Researcher: The target is an endonuclease/exonuclease/phosphatase domain-containing protein: MKLVTWNMQGASHSTENKWNAGIMNFFGNGADICCLQECGAVPASARLINPNFAGVANLHYYTWGTNRTNKHILFYQSDPNGNRCNLAVVSTSPPMGGDVVWPVIAPVWRPALGFQIDANHFIFCQHAISPNGPDAAGLLAAINNAVGAPGNYWVAGGDYNREPPALMTPFTICPPIIIPIR

The starting design is a 68-residue minibinder: QPAAVALARFKDGDYTYYRVYLIDPNDPSKAKLIKEKKDKKKSSIAVVDFDFEKVSEDTIEVEIPDDI

In silico complex, binder last:
Amino acid sequence: MKLVTWNMQGASHSTENKWNAGIMNFFGNGADICCLQECGAVPASARLINPNFAGVANLHYYTWGTNRTNKHILFYQSDPNGNRCNLAVVSTSPPMGGDVVWPVIAPVWRPALGFQIDANHFIFCQHAISPNGPDAAGLLAAINNAVGAPGNYWVAGGDYNREPPALMTPFTICPPIIIPIR
Amino acid sequence: QPAAVALARFKDGDYTYYRVYLIDPNDPSKAKLIKEKKDKKKSSIAVVDFDFEKVSEDTIEVEIPDDI
């Protein structure tokens, strides 16, 4: 699987050309899925299919492109007042399911956005707080609570803004978590 | 047993770091760094080629393209 993670800098720059040329070029070069942070708004040509996909409030599902080259966008507007901090996951395949999960411990500022590829494979997109990603561990814990069941595989792509302490020791980028052991 | 993978991007000094961690879902404190790249250009993009069921240093490829 070829995954792109991209902080599109939508907090300070337009993202329209990055969608229409950048993202489409990654798919043209064999990418399967994109995890997008600061993605701005979805392209104007995208078609809203479901504003509450998988029964998750405000999890937007769009199709984008032509019928043969259709892309599947899950989008969450993390910035209710603008387009600075929005999240998207874009795939060549339709989502089987989706989720929006919130950090299990403080701080709680932005969720992680989940795209279910098939019965047991999940891609999450996250954008931890700058500086130092104080919510990164709470986001990973929330993802594992949602999809960490035996037989499942998950990947959390994104901008963590944090060097994990595990570089020098076997300790995690996640602090101790209240998630039940499976 | 299923494994979880975190794709971490962060900045430190003049470099942007792109790290792949293998996470034990039963004990996230045991996360193992399996791949690292760094980039002086501070690219906001990483491209990762991986297999969900076969995650190792030899099976993961990381590319850091120029920003667009």

Where do they meet?

Modeller: Binder strand 1 pairs with the target backbone from Trp154 to Asn161, while strand 4 and the loop before it follow target Met1 to Asn7. Nearby target side chains include Trp6, Phe26 and Val155. All structures and binding outcomes here are computed, not measured.

Researcher: Binder Ile45, in strand 4, rests against target Trp6 and Phe26. Relative to the starting baseline, is I45K a tighter or a looser binder?

Modeller: Far looser, in the prediction. Lysine still meets both rings, but the binder shifts and its Ile68 loses target Trp6. A charge probably suits this aromatic patch poorly. Ile45 stays.

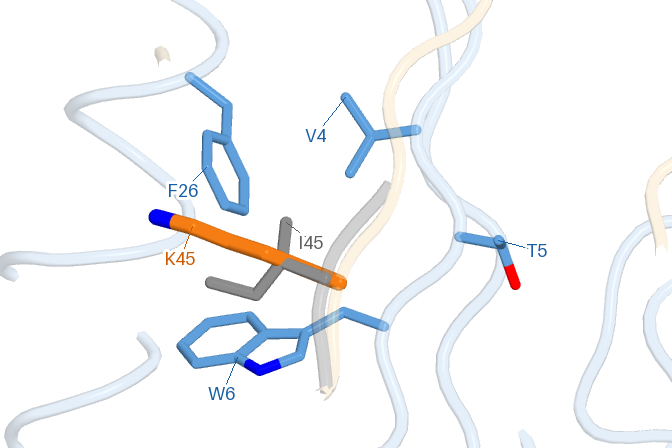
I45K, with the old side chain gray, the new one orange, and target residues including Trp6 and Phe26 blue. Throughout, dashed lines are the polar contacts of just the one model drawn; the text counts only contacts that most of the models share.

Researcher: Binder Ala3, in strand 1, grazes target Tyr153 and Trp154. With A3S, is binding tightened or loosened?

Modeller: Seemingly neither, as modelled. The pose moves and serine forms a backbone hydrogen bond with target Trp154, without evident benefit. The baseline stands, as it does after any tie.

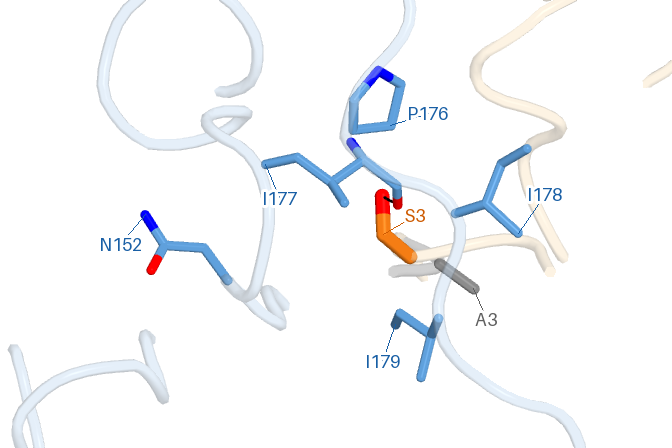
A3S, with target Asn152 and Pro176 through Ile179.

Researcher: Binder loop residue Pro2 brushes target Ala149, Pro150, Asn152 and Tyr153. Tell me plainly whether P2Y helps or harms.

Modeller: Neither, really, by prediction. Tyrosine finds no lasting partner, suggesting that this tip contributes little.

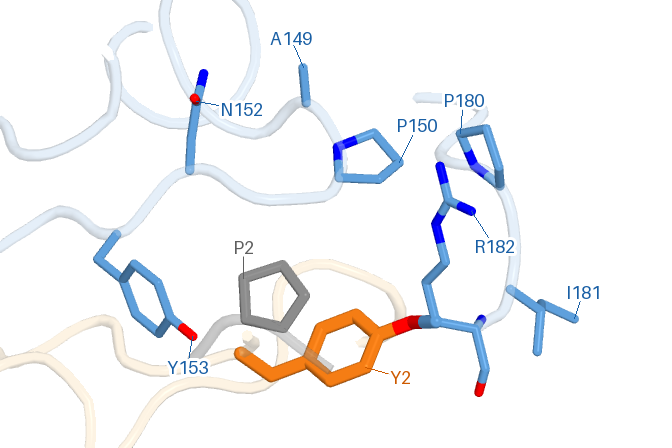
P2Y, with target Ala149, Pro150, Asn152 and Tyr153.

Researcher: In binder strand 1, Arg9 forms a salt bridge with target Asp159 and backbone bonds with Gly158, Tyr160 and Asn161. Is the R9S mutant tighter or looser?

Modeller: Neither; predicted affinity matches the baseline. The bridge and the Asn161 bond go, but serine keeps the other backbone bonds and adds a hydrogen bond to target Gly158. Strand pairing may matter more here than charge.

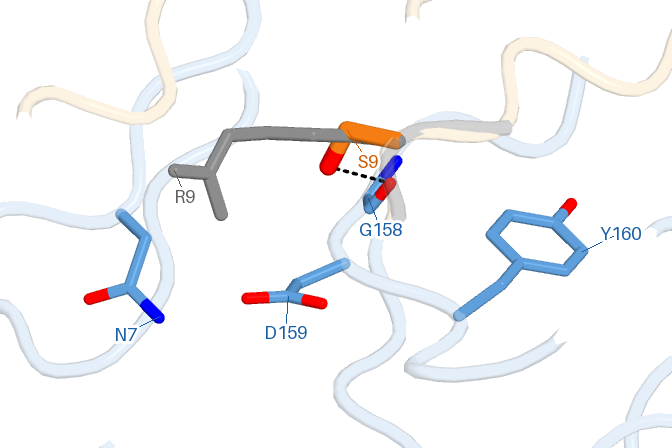
R9S, with target Asn7, Gly158, Asp159 and Tyr160.

Researcher: Binder Val47, in strand 4, touches target Lys2, Val4 and Phe26. Does V47D tighten or loosen binding?

Modeller: It loosens it, by the look of the model. Aspartate gains a salt bridge with target Lys2 but gives up Val4 and Phe26, and binder Pro65 also loses Phe26. The ion pair apparently cannot repay the lost nonpolar packing, so valine stays.

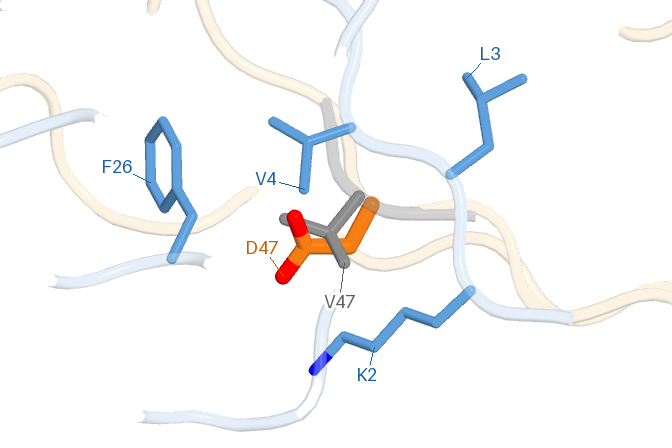
V47D, with target Lys2, Val4 and Phe26.

Researcher: Binder Asn26 sits in a loop without consistent target contact. Does N26K help or harm?

Modeller: Neither, in the prediction. Lysine is equally unengaged, which probably explains why the charge is tolerated.

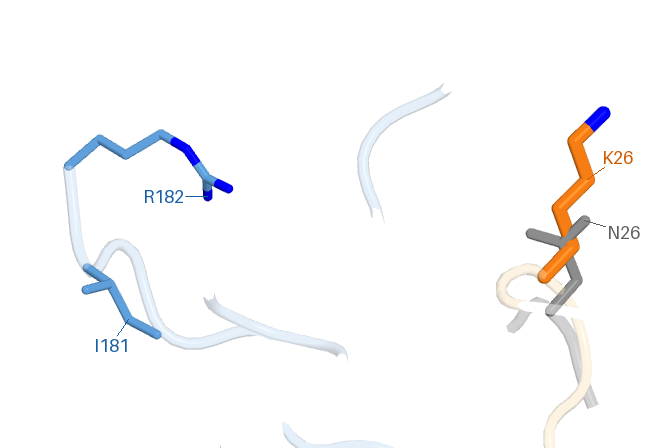
N26K, with target Ile181 and Arg182.

Researcher: Binder loop residue Ser44 hydrogen-bonds to target Trp6 and Asn7. Is S44M tighter or looser than the baseline?

Modeller: Computed affinity is about level. Methionine keeps the backbone pairing with target Asn7 and lies against Asn7 and Gln9. That packing may offset the loss of the hydroxyl's bonds.

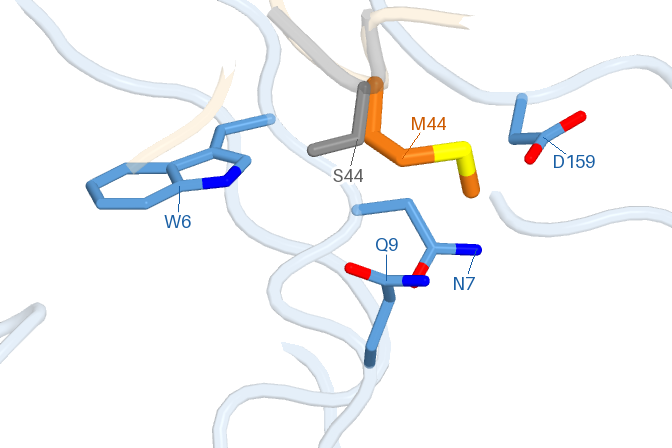
S44M, with target Trp6, Asn7 and Gln9.

Researcher: Binder Phe50, in strand 4, nestles against target Met1, Leu3 and Val155, with a backbone bond to Met1. With F50Y, is binding tightened or loosened?

Modeller: Seemingly neither, as predicted. Tyrosine preserves all those contacts, so the ring presumably does the work and the hydroxyl adds little.

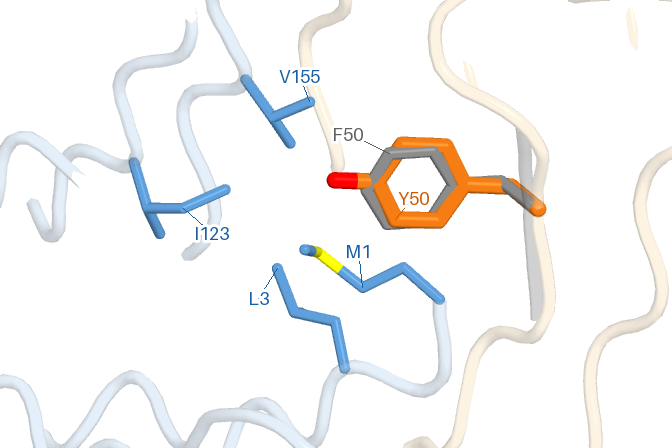
F50Y, with target Met1, Leu3, Ile123 and Val155.

Researcher: Binder Ser29, in a loop, skims target Phe171 and Thr172. Plainly, does S29L help or harm?

Modeller: Neither, really, in the model. Leucine only grazes target Met168, probably burying too little surface to matter.

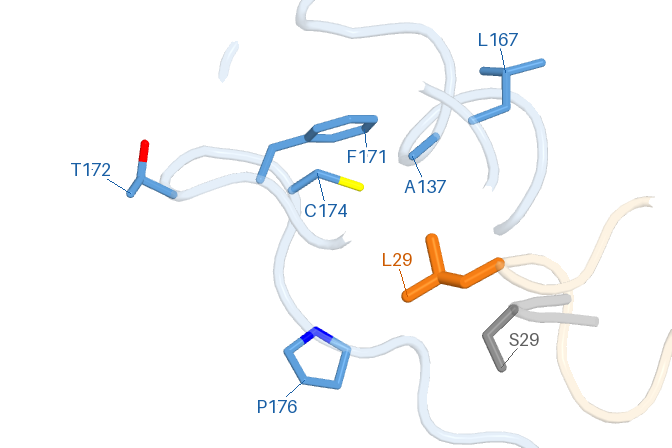
S29L, with target Leu167, Phe171 and Thr172.

Researcher: The backbone of binder loop residue Pro25 hydrogen-bonds to target Asn144. Is the P25E mutant tighter or looser?

Modeller: Neither; expected affinity matches the baseline. The bond disappears, leaving glancing contact with target Asn144 and Gly148, so it seems dispensable.

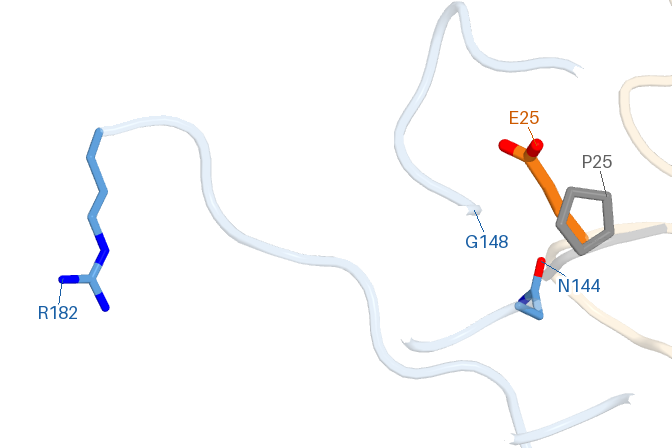
P25E, with target Asn144, Gly148 and Arg182.

Researcher: Binder Ile23, in strand 2, only just reaches target Trp154. Does I23Y tighten or loosen binding?

Modeller: Neither, going by the prediction. Tyrosine settles against target Leu140, Trp154 and Phe171, and the pose shifts. The contacts don't explain why the extra packing brings no gain.

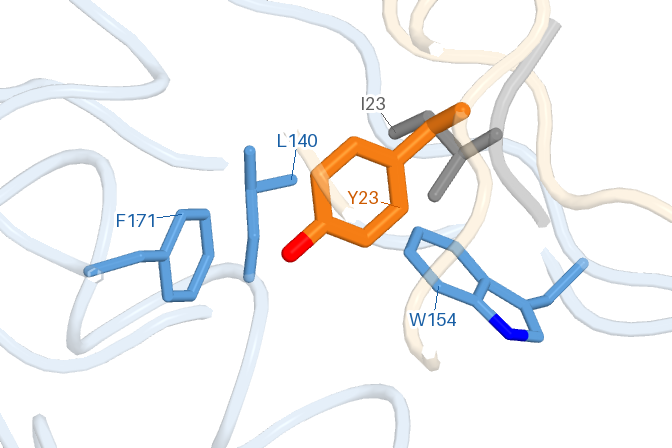
I23Y, with target Leu140, Trp154 and Phe171.

Researcher: Binder Leu7, in strand 1, contacts target Leu3, Val155 and Gly157, with backbone bonds to Ala156 and Gly158. Does L7I help or harm?

Modeller: It helps predicted binding, and this mutant becomes the baseline. Isoleucine keeps those interactions except the Gly157 contact. Elsewhere, binder Ala3 gains target Tyr153, while binder Val47 loses target Val4. Side chains branched at the beta carbon favor strands, so isoleucine may steady the paired backbone.

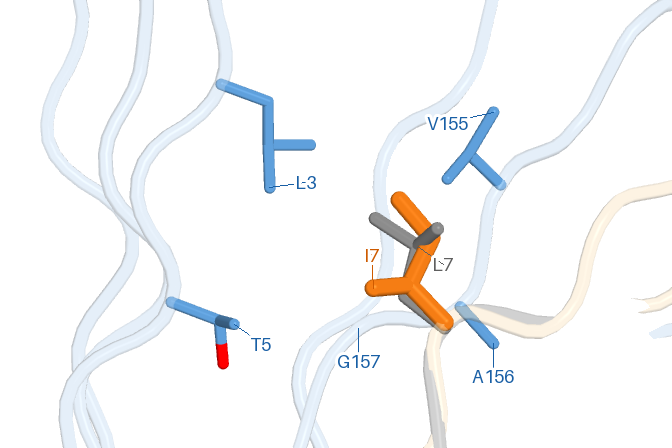
L7I, with target Leu3, Val155, Ala156 and Gly157.

Researcher: In this baseline, binder Arg19 in strand 2 forms a salt bridge with target Glu163. Is R19F tighter or looser?

Modeller: Neither; modelled affinity holds. Phenylalanine meets target Pro164 instead, and nearby contacts rearrange, with binder Tyr21 reaching target Leu167 and binder Phe10 leaving Pro164. New packing perhaps balances the lost bridge. Arginine stays.

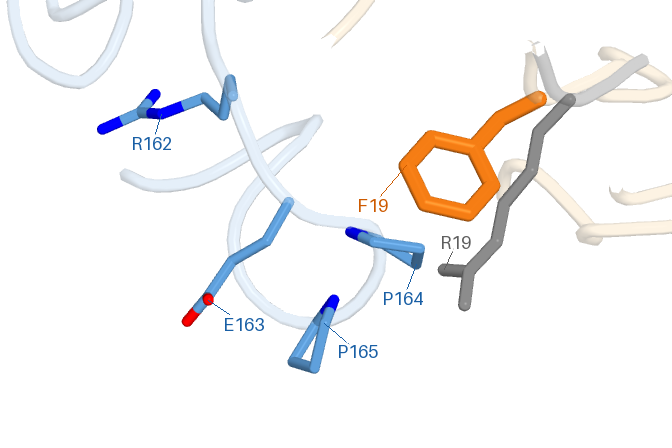
R19F, with target Arg162 through Pro165.

Researcher: Ile68, at the binder's tail, leans on target Trp6 and Phe26. With I68F, is binding tightened or loosened?

Modeller: Seemingly neither, as computed. The ring keeps target Trp6 and exchanges Phe26 for Gly22, apparently an even trade.

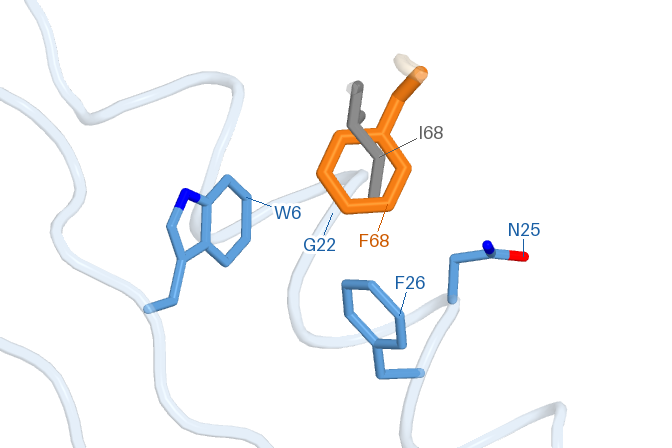
I68F, with target Trp6, Gly22 and Phe26.

Researcher: Binder Ala8, in strand 1, sits against target Tyr160. Tell me whether A8F helps or harms.

Modeller: It harms predicted binding. The ring adds target Leu140, Pro164 and Pro170, but binder Ala3, Ala6 and Ala31 lose target Tyr153, Tyr160 and Met168, respectively. Its bulk may keep the surrounding surfaces from seating well, so alanine stays.

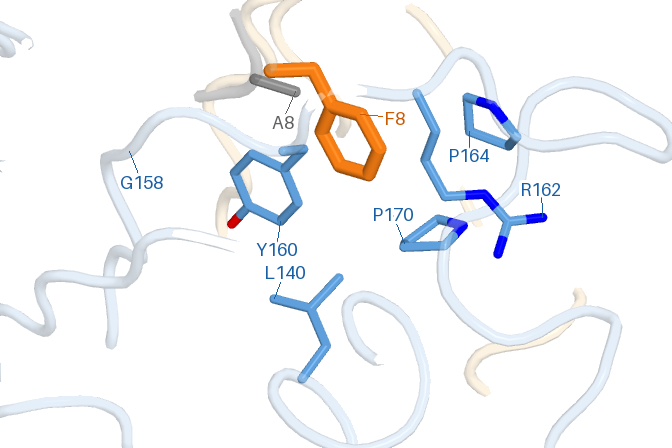
A8F, with target Leu140, Tyr160, Pro164 and Pro170.

Researcher: Binder Val5, also in strand 1, touches target Val155 and makes backbone bonds with Trp154 and Ala156. Is V5I tighter or looser than the baseline?

Modeller: Tighter, by prediction, and the substitution is kept. Isoleucine has the same partners. Binder Val47 regains target Val4, and binder Phe52 trades target Ile117 for Trp154. The extra carbon may fill space better while preserving beta branching.

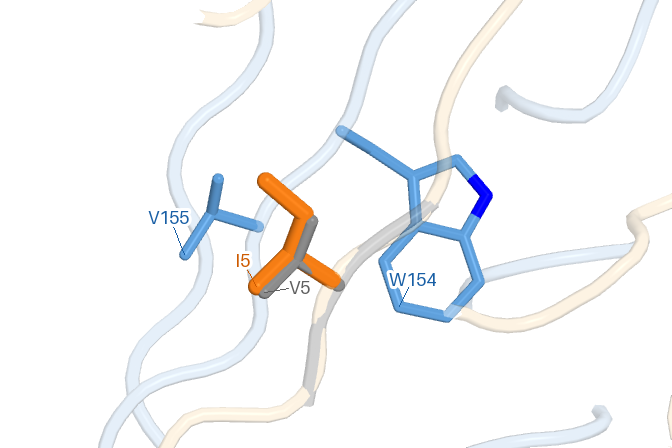
V5I, with target Trp154 and Val155.

Researcher: Which design is best overall?

Modeller: V5I+L7I, predicted to bind far better than the start: QPAAIAIARFKDGDYTYYRVYLIDPNDPSKAKLIKEKKDKKKSSIAVVDFDFEKVSEDTIEVEIPDDI

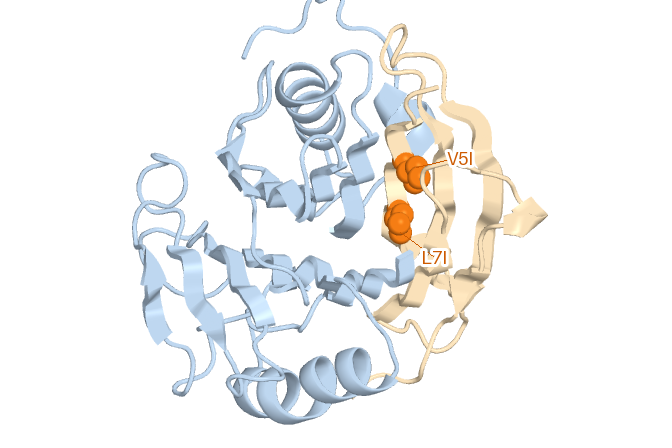
The final complex, with the target pale blue, the binder pale orange and the V5I+L7I side chains as orange spheres.

Researcher: What does this target want from a binder?

Modeller: The predictions favor backbone pairing along both target stretches, supported by well-fitted nonpolar side chains. At binder positions 5 and 7 they favor isoleucine against target Val155, and at position 8 small alanine over bulky phenylalanine. Binder Ile45 and Val47 are best kept hydrophobic beside target Phe26. Position 50 accepts phenylalanine or tyrosine, and position 68 isoleucine or phenylalanine. Binder Phe10 and Phe52 also pack broadly, though no mutant tests them.

The salt bridges from binder Arg9 and Arg19 each appear replaceable, and the peripheral loop substitutions bring no predicted gain. What the predictions disfavor is charge in the patch around target Phe26 and a large ring at binder position 8, even when the substitution adds new contacts.